# A nanobody on a helix-turn-helix protein: reading an acidic, leucine-studded surface

The surface considered here is a small patch on a compact, helical protein. Its helices present several glutamates, a small alanine and some greasy leucine, while the neighbouring loops add a glycine, more leucine, another glutamate and a lone arginine. A binder therefore meets negative charge, shallow hydrophobic ground and exposed backbone within a short distance.

The target is a DNA-binding helix-turn-helix protein from Eubacteriales, and the binder is a nanobody, a single antibody domain that makes contact mainly through three loops, CDR1, CDR2 and CDR3. Structures and outcomes alike are computed here, not measured. Each variant was compared with the incumbent, the best design so far.

Target sequence: MTPKTFGKQLLEIRTTLGLSQTEVAEAAEVSQSYVCQLEQDKFVPSITVVLRLAKALRVPVERLLPTEPELKKRRCAS

Starting nanobody: QVQLVESGGGLVQAEGSLRLSCLVSGDLDDYVFIGWYRQAPGKQREFVARIAANGRISYADSVRGRFTISKDNSKKTLYLQMGSLQPEDTAVYYCRLVLDESYWGQGTQVTVSS

Folding the sequences together gives this model.
Amino acid sequence: MTPKTFGKQLLEIRTTLGLSQTEVAEAAEVSQSYVCQLEQDKFVPSITVVLRLAKALRVPVERLLPTEPELKKRRCAS
Amino acid sequence: QVQLVESGGGLVQAEGSLRLSCLVSGDLDDYVFIGWYRQAPGKQREFVARIAANGRISYADSVRGRFTISKDNSKKTLYLQMGSLQPEDTAVYYCRLVLDESYWGQGTQVTVSS
């Protein structure tokens, strides 16, 4: 399997659901520019934001988690 | 496959009211969004109103205060109560359900004469 970042996972889910970035933003109560930046991998979202997105998009949180390298980096970067 | 059937459109004079209905086939218990969109002649389809799964309601600024979205789960029906209608509200109105993908109805024409 090819590793995927959080932004690529979010883009894939959004595209599958047929949602615009604005619609994802409204569902998750964030700004459209924030969704755009997440999909571009501009920064790593907090676990709170990840959980909110998963709930809002009605997908298991695992669908939004990056592959092992990025997730491990986030855990170790503290 | 989910299907959506809109009804309630028609011709109305400015300042009038209409109520649109959207009957959803299958269960209406789980979704990301359900809502209304519209497309005026020569324009792109635009958001009007939607209900998120947690019950949060959102409106486009152009319709806030004039339109009310609601649903009745027992009748599997989504509603749009449109008041204070203006000629600018003339459009084909579409019902949309977002579940595993987006599902759209066929649209119902609303025409507001001056």

Residues are numbered sequentially along each chain, not by an antibody scheme. On the target, the patch comprises Thr16, Leu17, Glu23, Glu26, Ala27, Ala56 and Leu57 in helices, with Gly18, Leu19, Glu29 and Arg58 in loops.

## 1. Phe33→Tyr + Arg96→Val

The first variant changed Phe33 in CDR1 to tyrosine and Arg96 in CDR3 to valine. Its predicted binding was reduced relative to the starting design, which remained the incumbent. The modelling gave no dependable placement on the target for either design, so contacts cannot explain the result. In chemical terms, the first change added a hydroxyl to an aromatic ring and the second removed a positive charge. Losing that charge might matter against a glutamate-rich target, but the two changes were not separated.

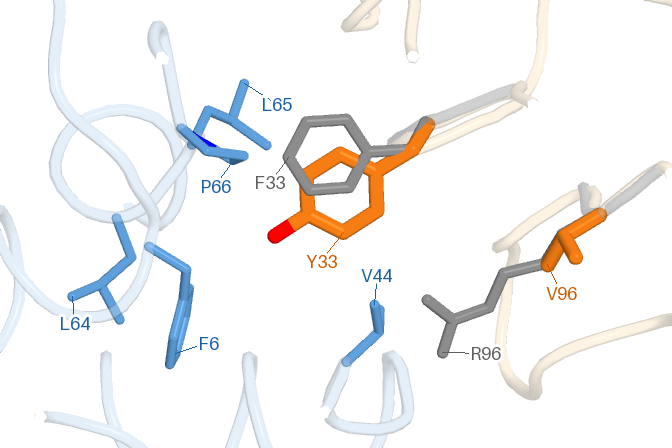
Close-up of binder changes Phe33→Tyr and Arg96→Val, with the old side chains gray, the new ones orange and target residues Phe6, Val44, Leu64, Leu65 and Pro66 blue. Throughout, dashed lines are the polar contacts of just the one model drawn; the text counts only contacts that most of the models share.

## 2. Asp100→Leu

This variant replaced Asp100, in CDR3, with leucine, exchanging a charged side chain for a hydrophobic one. Predicted binding was again reduced, and the starting design stayed the incumbent. Neither the old nor the new residue could be assigned trustworthy contacts, because the placement of the binder was still uncertain. The reason for the decline is therefore open.

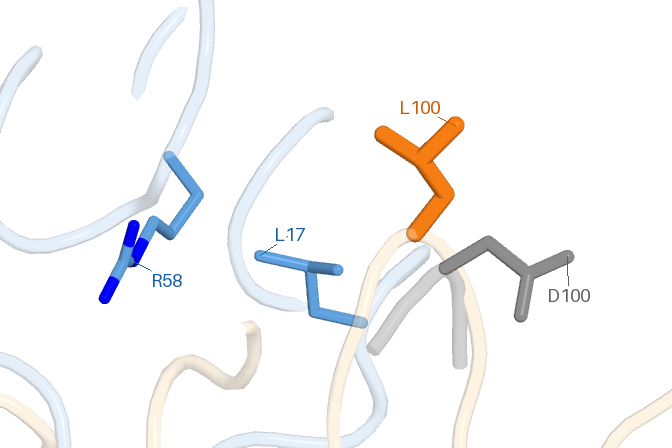
Close-up of the binder change Asp100→Leu near target residues Leu17 and Arg58.

## 3. Tyr31→Ala + Ala52→Tyr

Here a tyrosine was removed from CDR1 and another introduced in CDR2: Tyr31 became alanine and Ala52 became tyrosine. Predicted binding was greatly improved, and the variant became the incumbent.

It also had interpretable contacts, which the starting design lacked. Tyr52 was modelled against the target's Glu26 and Ala27, with a hydrogen bond to Glu26, whereas Ala31 made only slight contact with target Arg58. The new aromatic ring plausibly supplied a broad surface for the helix, but the pair was tested together, so the gain cannot be assigned to either change alone.

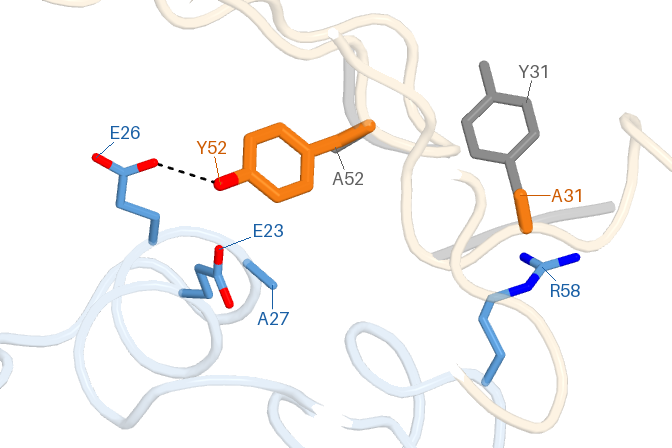
Close-up of binder changes Ala52→Tyr and Tyr31→Ala near target residues Glu23, Glu26, Ala27 and Arg58.

## 4. Ala31→Pro

The next variant put proline at position 31 in CDR1, in place of the newly installed alanine. Predicted binding was greatly reduced, so the incumbent kept Ala31.

The direct contacts offer little explanation. Both residues merely brushed target Arg58, and the variant even gained contacts elsewhere: binder Arg50 lay against Glu23, and Asn54 formed a hydrogen bond to Glu29. Proline restricts the backbone more than alanine does, so a disturbed loop is a possible cause, though the contacts do not establish it.

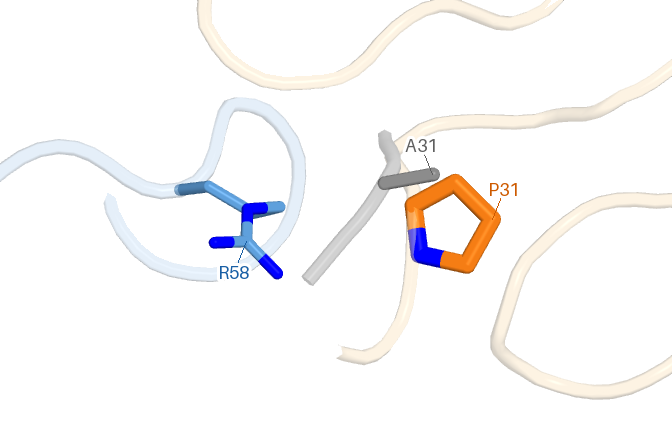
Close-up of the binder change Ala31→Pro near target residue Arg58.

## 5. Glu101→Gln

In this variant, Glu101 of CDR3 became glutamine, a side chain of similar size without the negative charge. Predicted binding was improved, and Gln101 was carried forward in the new incumbent.

Both versions made only light contact with the target's Thr16 and Leu17, so no new interaction accounts for the gain. One inference is that removing a negative charge eased repulsion from a target surface rich in glutamates.

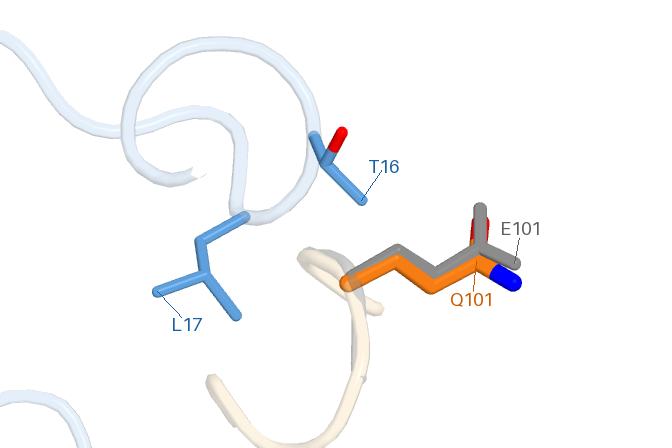
Close-up of the binder change Glu101→Gln near target residues Thr16 and Leu17.

## 6. Ser102→Asn

Ser102, near the end of CDR3, was changed to asparagine. Predicted binding was greatly reduced, and the incumbent was retained.

In the incumbent, Ser102 held target Leu17 in two ways: a hydrogen bond between the two backbones, and another from the serine side chain to the Leu17 backbone. Asn102 kept neither and only skimmed Leu17. Elsewhere, Arg56 lost its hydrogen bond to the Glu26 backbone and its packing against Glu29, and Val98 no longer lay against Leu17. New hydrogen bonds from Tyr52 to the Glu23 backbone, Asn54 to Glu29 and Ser58 to Glu26 did not make up the difference. The larger asparagine probably fitted poorly where the compact serine had sat.

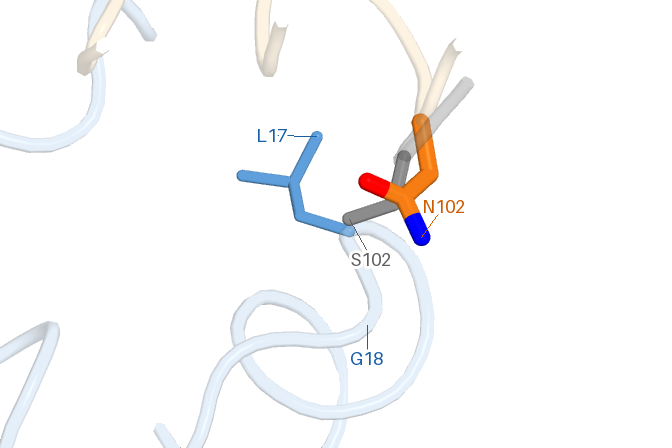
Close-up of the binder change Ser102→Asn near target residues Leu17 and Gly18.

## 7. Ser102→Asp

The same serine was next exchanged for aspartate, which is both bulkier and negatively charged. This variant too had greatly reduced predicted binding, leaving Ser102 in the incumbent.

Both hydrogen bonds to target Leu17 disappeared, and Asp102 rested against Gly18 instead. As with asparagine, the likely problem is a side chain too large to preserve serine's arrangement; the added negative charge may also have been unhelpful.

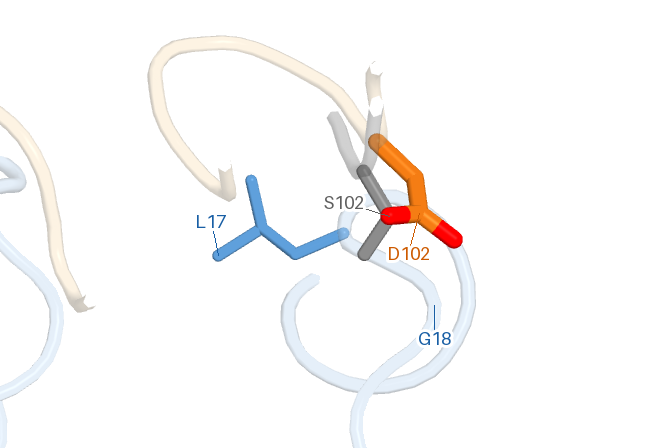
Close-up of the binder change Ser102→Asp near target residues Leu17 and Gly18.

## 8. Tyr52→Phe

At position 52 in CDR2, tyrosine became phenylalanine, which keeps the aromatic ring but drops the hydroxyl. Predicted binding was improved, and the variant with Phe52 became the incumbent.

The hydrogen bond from Tyr52 to target Glu26 was lost, yet the ring still covered Glu26 and Ala27. Binder Ser58 now formed a hydrogen bond to Glu26. A reasonable inference is that the ring's hydrophobic surface was worth more here than its polar hydroxyl.

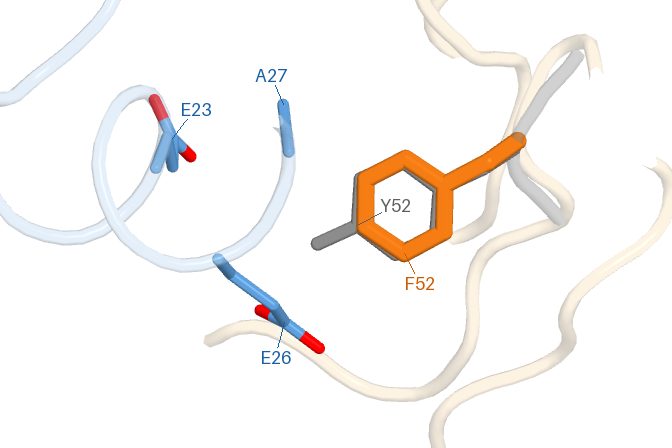
Close-up of the binder change Tyr52→Phe near target residues Glu23, Glu26 and Ala27.

## 9. Phe52→Tyr + Ser58→Lys

This variant restored tyrosine at position 52 and changed Ser58, also in CDR2, to lysine. Predicted binding was reduced, and the incumbent kept Phe52 and Ser58.

Tyr52 remained against target Glu26 and Ala27. Lys58, however, hardly met Glu26, where Ser58 had made a hydrogen bond. Opposite charges alone evidently did not secure a firm contact in the model. Since returning to tyrosine undid a change that had helped, it may explain some or all of the decline; the lysine's own effect is unresolved.

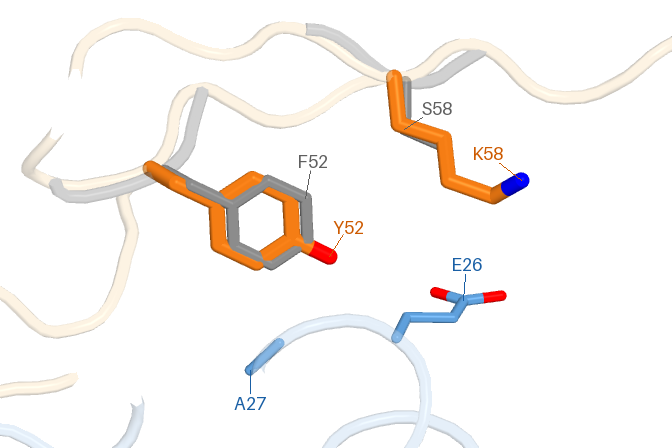
Close-up of binder changes Phe52→Tyr and Ser58→Lys near target residues Glu26 and Ala27.

## 10. Phe52→Tyr + Leu99→Lys

Tyrosine returned to position 52 again, this time with Leu99 of CDR3 changed to lysine. Predicted binding was greatly reduced, and the incumbent was unchanged.

Tyr52 recovered its hydrogen bond to target Glu26 while still covering Glu26 and Ala27. Residue 99 had little contact with Leu17 before or after. The losses lay elsewhere: Asp30's backbone hydrogen bond to Arg58, and Arg56's hydrogen bond to the Ala27 backbone and packing against Glu29. The drop was larger than the gain once seen for Tyr52→Phe, which hints that a charged lysine suited position 99 poorly, but the pair leaves that uncertain.

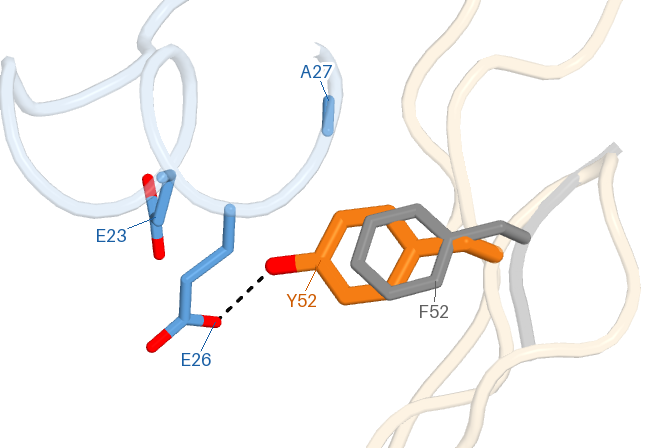
Close-up of the binder change Phe52→Tyr near target residues Glu23, Glu26 and Ala27.

## 11. Ala53→Gly

Ala53, in CDR2, was trimmed to glycine. Predicted binding was essentially unchanged, and the incumbent was kept.

Ala53 had made only marginal contact with target Arg58, while Gly53 formed a backbone hydrogen bond to it. In exchange, Asp30 lost both its backbone hydrogen bond and its salt bridge to the same arginine. These opposing shifts may have roughly balanced, suggesting some latitude in how the binder meets Arg58.

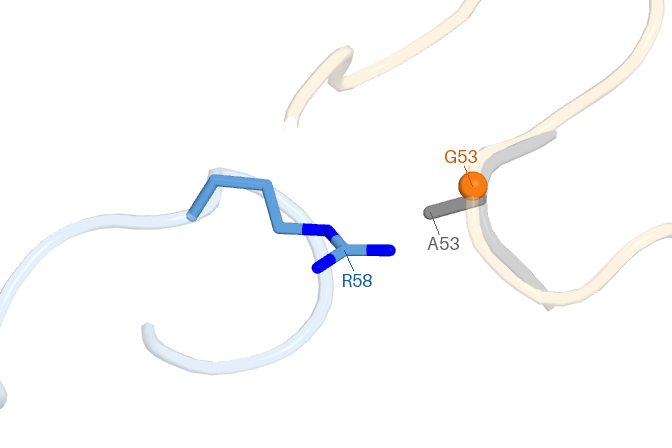
Close-up of the binder change Ala53→Gly near target residue Arg58.

## 12. Phe52→Tyr + Ser102→Thr

This variant combined tyrosine at position 52 with threonine in place of Ser102. Predicted binding was reduced, so neither change was adopted.

Thr102 preserved both hydrogen bonds to target Leu17, unlike the asparagine and aspartate tried there. Tyr52 regained its bond to Glu26 and kept its packing, while Asn54 gained a hydrogen bond to Glu29. Against this, Arg56 lost its hydrogen bond to the Ala27 backbone and its packing against Glu29, and Ser58 lost its bond to Glu26. The intact contacts at position 102 point towards the tyrosine as the likelier cause, without proving it.

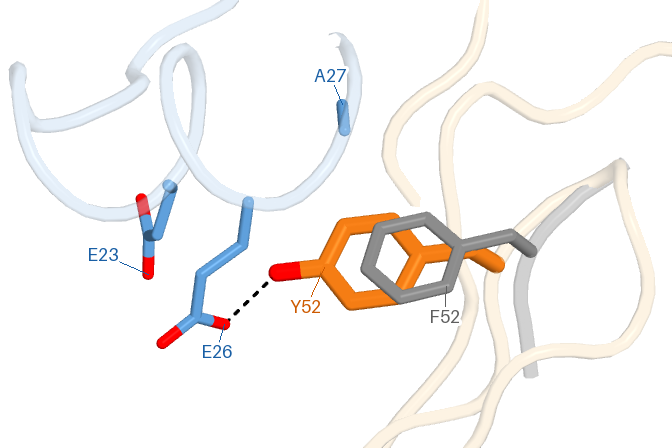
Close-up of the binder change Phe52→Tyr near target residues Glu23, Glu26 and Ala27.

## 13. Asp100→Gly

Asp100 in CDR3 was reduced to glycine, removing its charge and almost all of its side chain. Predicted binding was essentially unchanged, and the incumbent retained the aspartate.

Both residues had only minor contact with the target's Thr16 and Leu17. The aspartate side chain therefore seems to contribute little in this pose. Neutralizing this position brought no gain comparable to that at neighbouring Glu101, so removing negative charge was not a universal remedy.

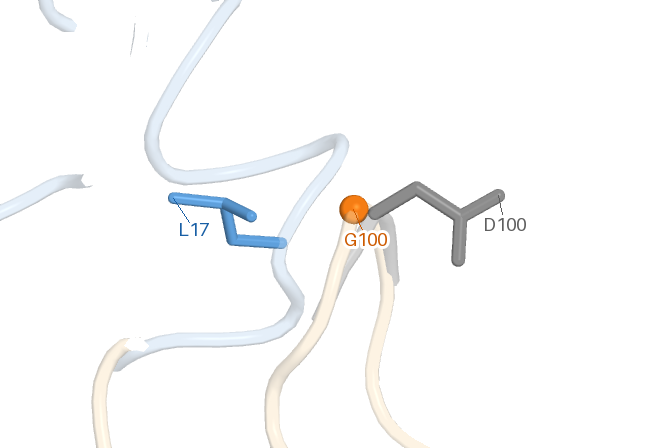
Close-up of the binder change Asp100→Gly near target residue Leu17.

## 14. Phe52→Ile + Leu99→Tyr

Here Phe52 became isoleucine and Leu99 became tyrosine, taking an aromatic ring out of CDR2 and placing one in CDR3. Predicted binding was greatly reduced, and the incumbent stood.

Ile52 still lay against target Glu26 but no longer covered Ala27. Tyr99, like Leu99, made scant contact with Leu17, and Arg50 gained packing against Glu26. Isoleucine is hydrophobic but lacks a flat aromatic face, a plausible reason for its narrower coverage; how much each change cost remains unknown.

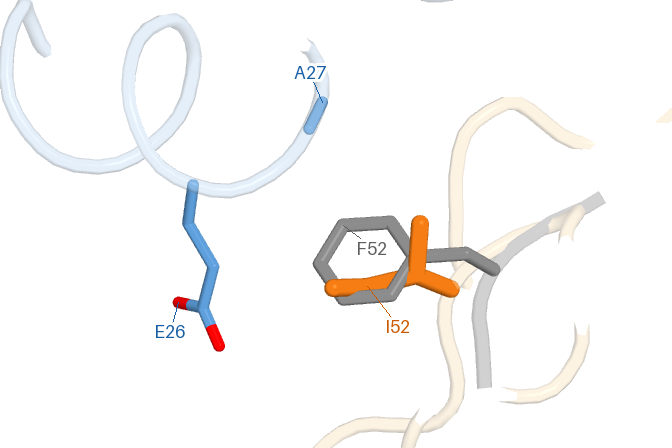
Close-up of the binder change Phe52→Ile near target residues Glu26 and Ala27.

## 15. Phe33→Leu

Phe33, in CDR1, was replaced by leucine, which is hydrophobic but smaller and not aromatic. Predicted binding was reduced, and Phe33 stayed in the incumbent.

Both side chains sat against target Leu19 and Glu23. Yet Arg56 lost its hydrogen bond to the Ala27 backbone and its salt bridge with Glu29, while Arg50 gained packing against Glu23. Leucine probably filled the space less fully than the phenylalanine ring, although the link to the distant losses is unclear.

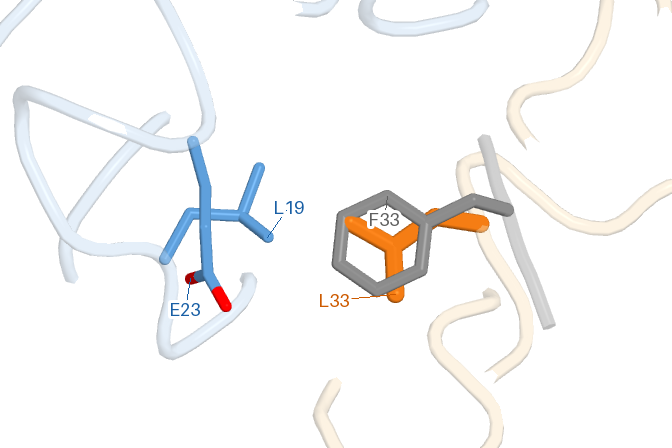
Close-up of the binder change Phe33→Leu near target residues Leu19 and Glu23.

## 16. Phe52→Arg + Arg56→Asn

Two CDR2 positions changed together: Phe52 became arginine and Arg56 became asparagine. Predicted binding was greatly reduced, and the incumbent remained in place.

Arg52 formed a salt bridge with target Glu29, a hydrogen bond to the Glu26 backbone and packing against Glu26. But contact with Ala27 from position 52 was gone, and Asn56 just touched Glu29. The original Arg56 had bonded to the backbones of Glu26 and Ala27 while packing against and forming a salt bridge with Glu29. Relocating the positive charge apparently did not replace the combination of an aromatic ring and a well-placed arginine.

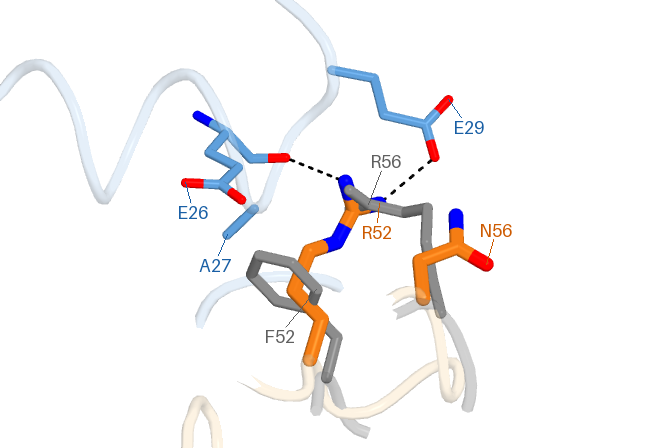
Close-up of binder changes Phe52→Arg and Arg56→Asn near target residues Glu26, Ala27 and Glu29.

## 17. Ser102→Thr

Threonine was placed at position 102 on its own, with Phe52 left intact. Predicted binding was essentially unchanged, and the incumbent kept serine.

Thr102 maintained both the backbone-to-backbone hydrogen bond with target Leu17 and the side-chain bond to that residue's backbone. Threonine shares serine's hydroxyl and is only modestly larger, which probably explains the tolerance. The result also strengthens the case that tyrosine at position 52 caused most of the decline when these two changes were paired.

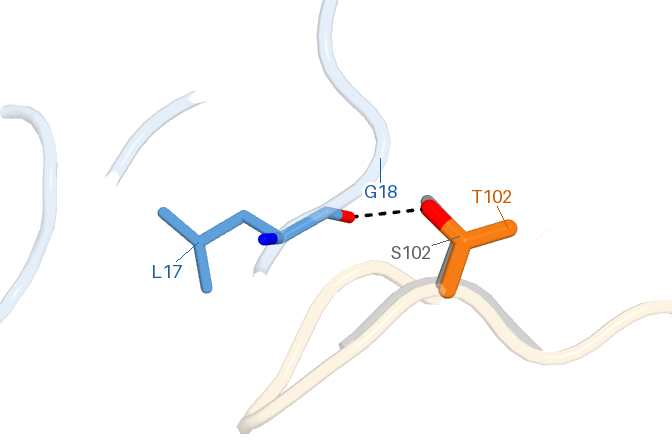
Close-up of the binder change Ser102→Thr near target residues Leu17 and Gly18.

## 18. Arg56→His

Arg56 in CDR2 was changed to histidine. Predicted binding was reduced, and the incumbent retained the arginine.

His56 made no lasting contact with the target, forfeiting the hydrogen bonds to the Glu26 and Ala27 backbones as well as the packing and salt bridge at Glu29. Arg50 gained packing against Glu23 and Asn54 a hydrogen bond to Glu29, but these did not compensate. Histidine is shorter and less dependably charged, so it probably could not reproduce arginine's reach and attraction.

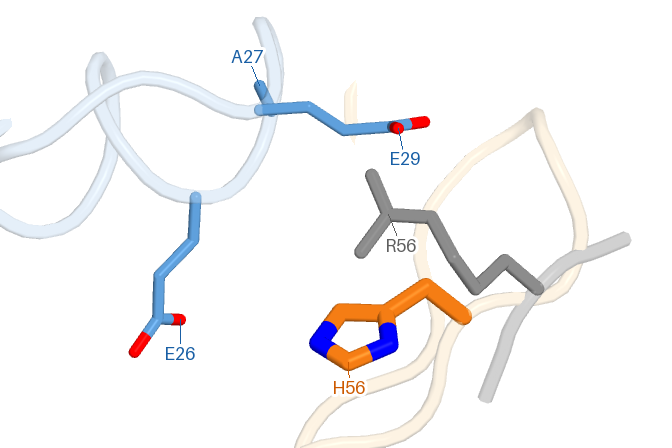
Close-up of the binder change Arg56→His near target residues Glu26, Ala27 and Glu29.

## The final design

The overall best was the incumbent established by Tyr52→Phe. Relative to the starting design it carries Tyr31→Ala, Ala52→Phe and Glu101→Gln. Its predicted binding is greatly improved over the start, and its modelled interface is confident.

Final nanobody: QVQLVESGGGLVQAEGSLRLSCLVSGDLDDAVFIGWYRQAPGKQREFVARIFANGRISYADSVRGRFTISKDNSKKTLYLQMGSLQPEDTAVYYCRLVLDQSYWGQGTQVTVSS

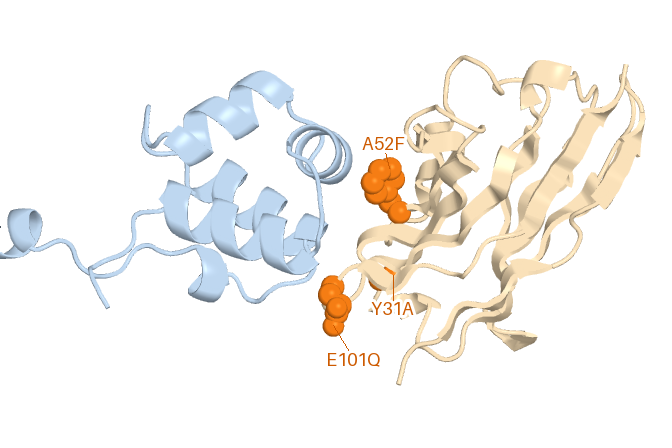
The whole final complex, with the target pale blue, the binder pale orange and the side chains that differ from the starting design shown as orange spheres.

## What this target wants from a binder

The predictions favor an aromatic, hydrophobic side chain at binder position 52, covering target Glu26 and Ala27. Phenylalanine was favored over tyrosine; isoleucine and arginine fared poorly, though only in pairs. Phenylalanine was also favored over leucine at position 33, against Leu19 and Glu23.

Around this core, the acidic surface favors well-placed positive charge. Arg56 reaches Glu26, Ala27 and Glu29, and histidine did not replace it. In the final model, Arg50 forms salt bridges with Glu23 and Glu26, while Arg96 pairs with Glu23 and bonds to the Gly18 backbone. Arg50 was never varied, and Arg96 only in a pair without a reliable pose, so their importance is inferred.

Position 102 calls for a small hydroxyl side chain: serine and threonine both held Leu17, whereas asparagine and aspartate did not. Position 58 favors serine's modest hydrogen bond to Glu26, with lysine's separate effect unresolved. Position 101 favors neutral glutamine over glutamate.

Other positions were more permissive or less clear. Ala53 and Asp100 tolerated glycine, although leucine at position 100 was unfavorable in the unplaced starting design. Proline is best avoided at position 31. Lysine and tyrosine at position 99 appeared only in poorly ranked pairs, which advises caution, not a firm rule. Overall, the predictions favor keeping the aromatic core, the arginine contacts and the compact grip on Leu17 together, since added polar contacts elsewhere repeatedly failed to offset their loss.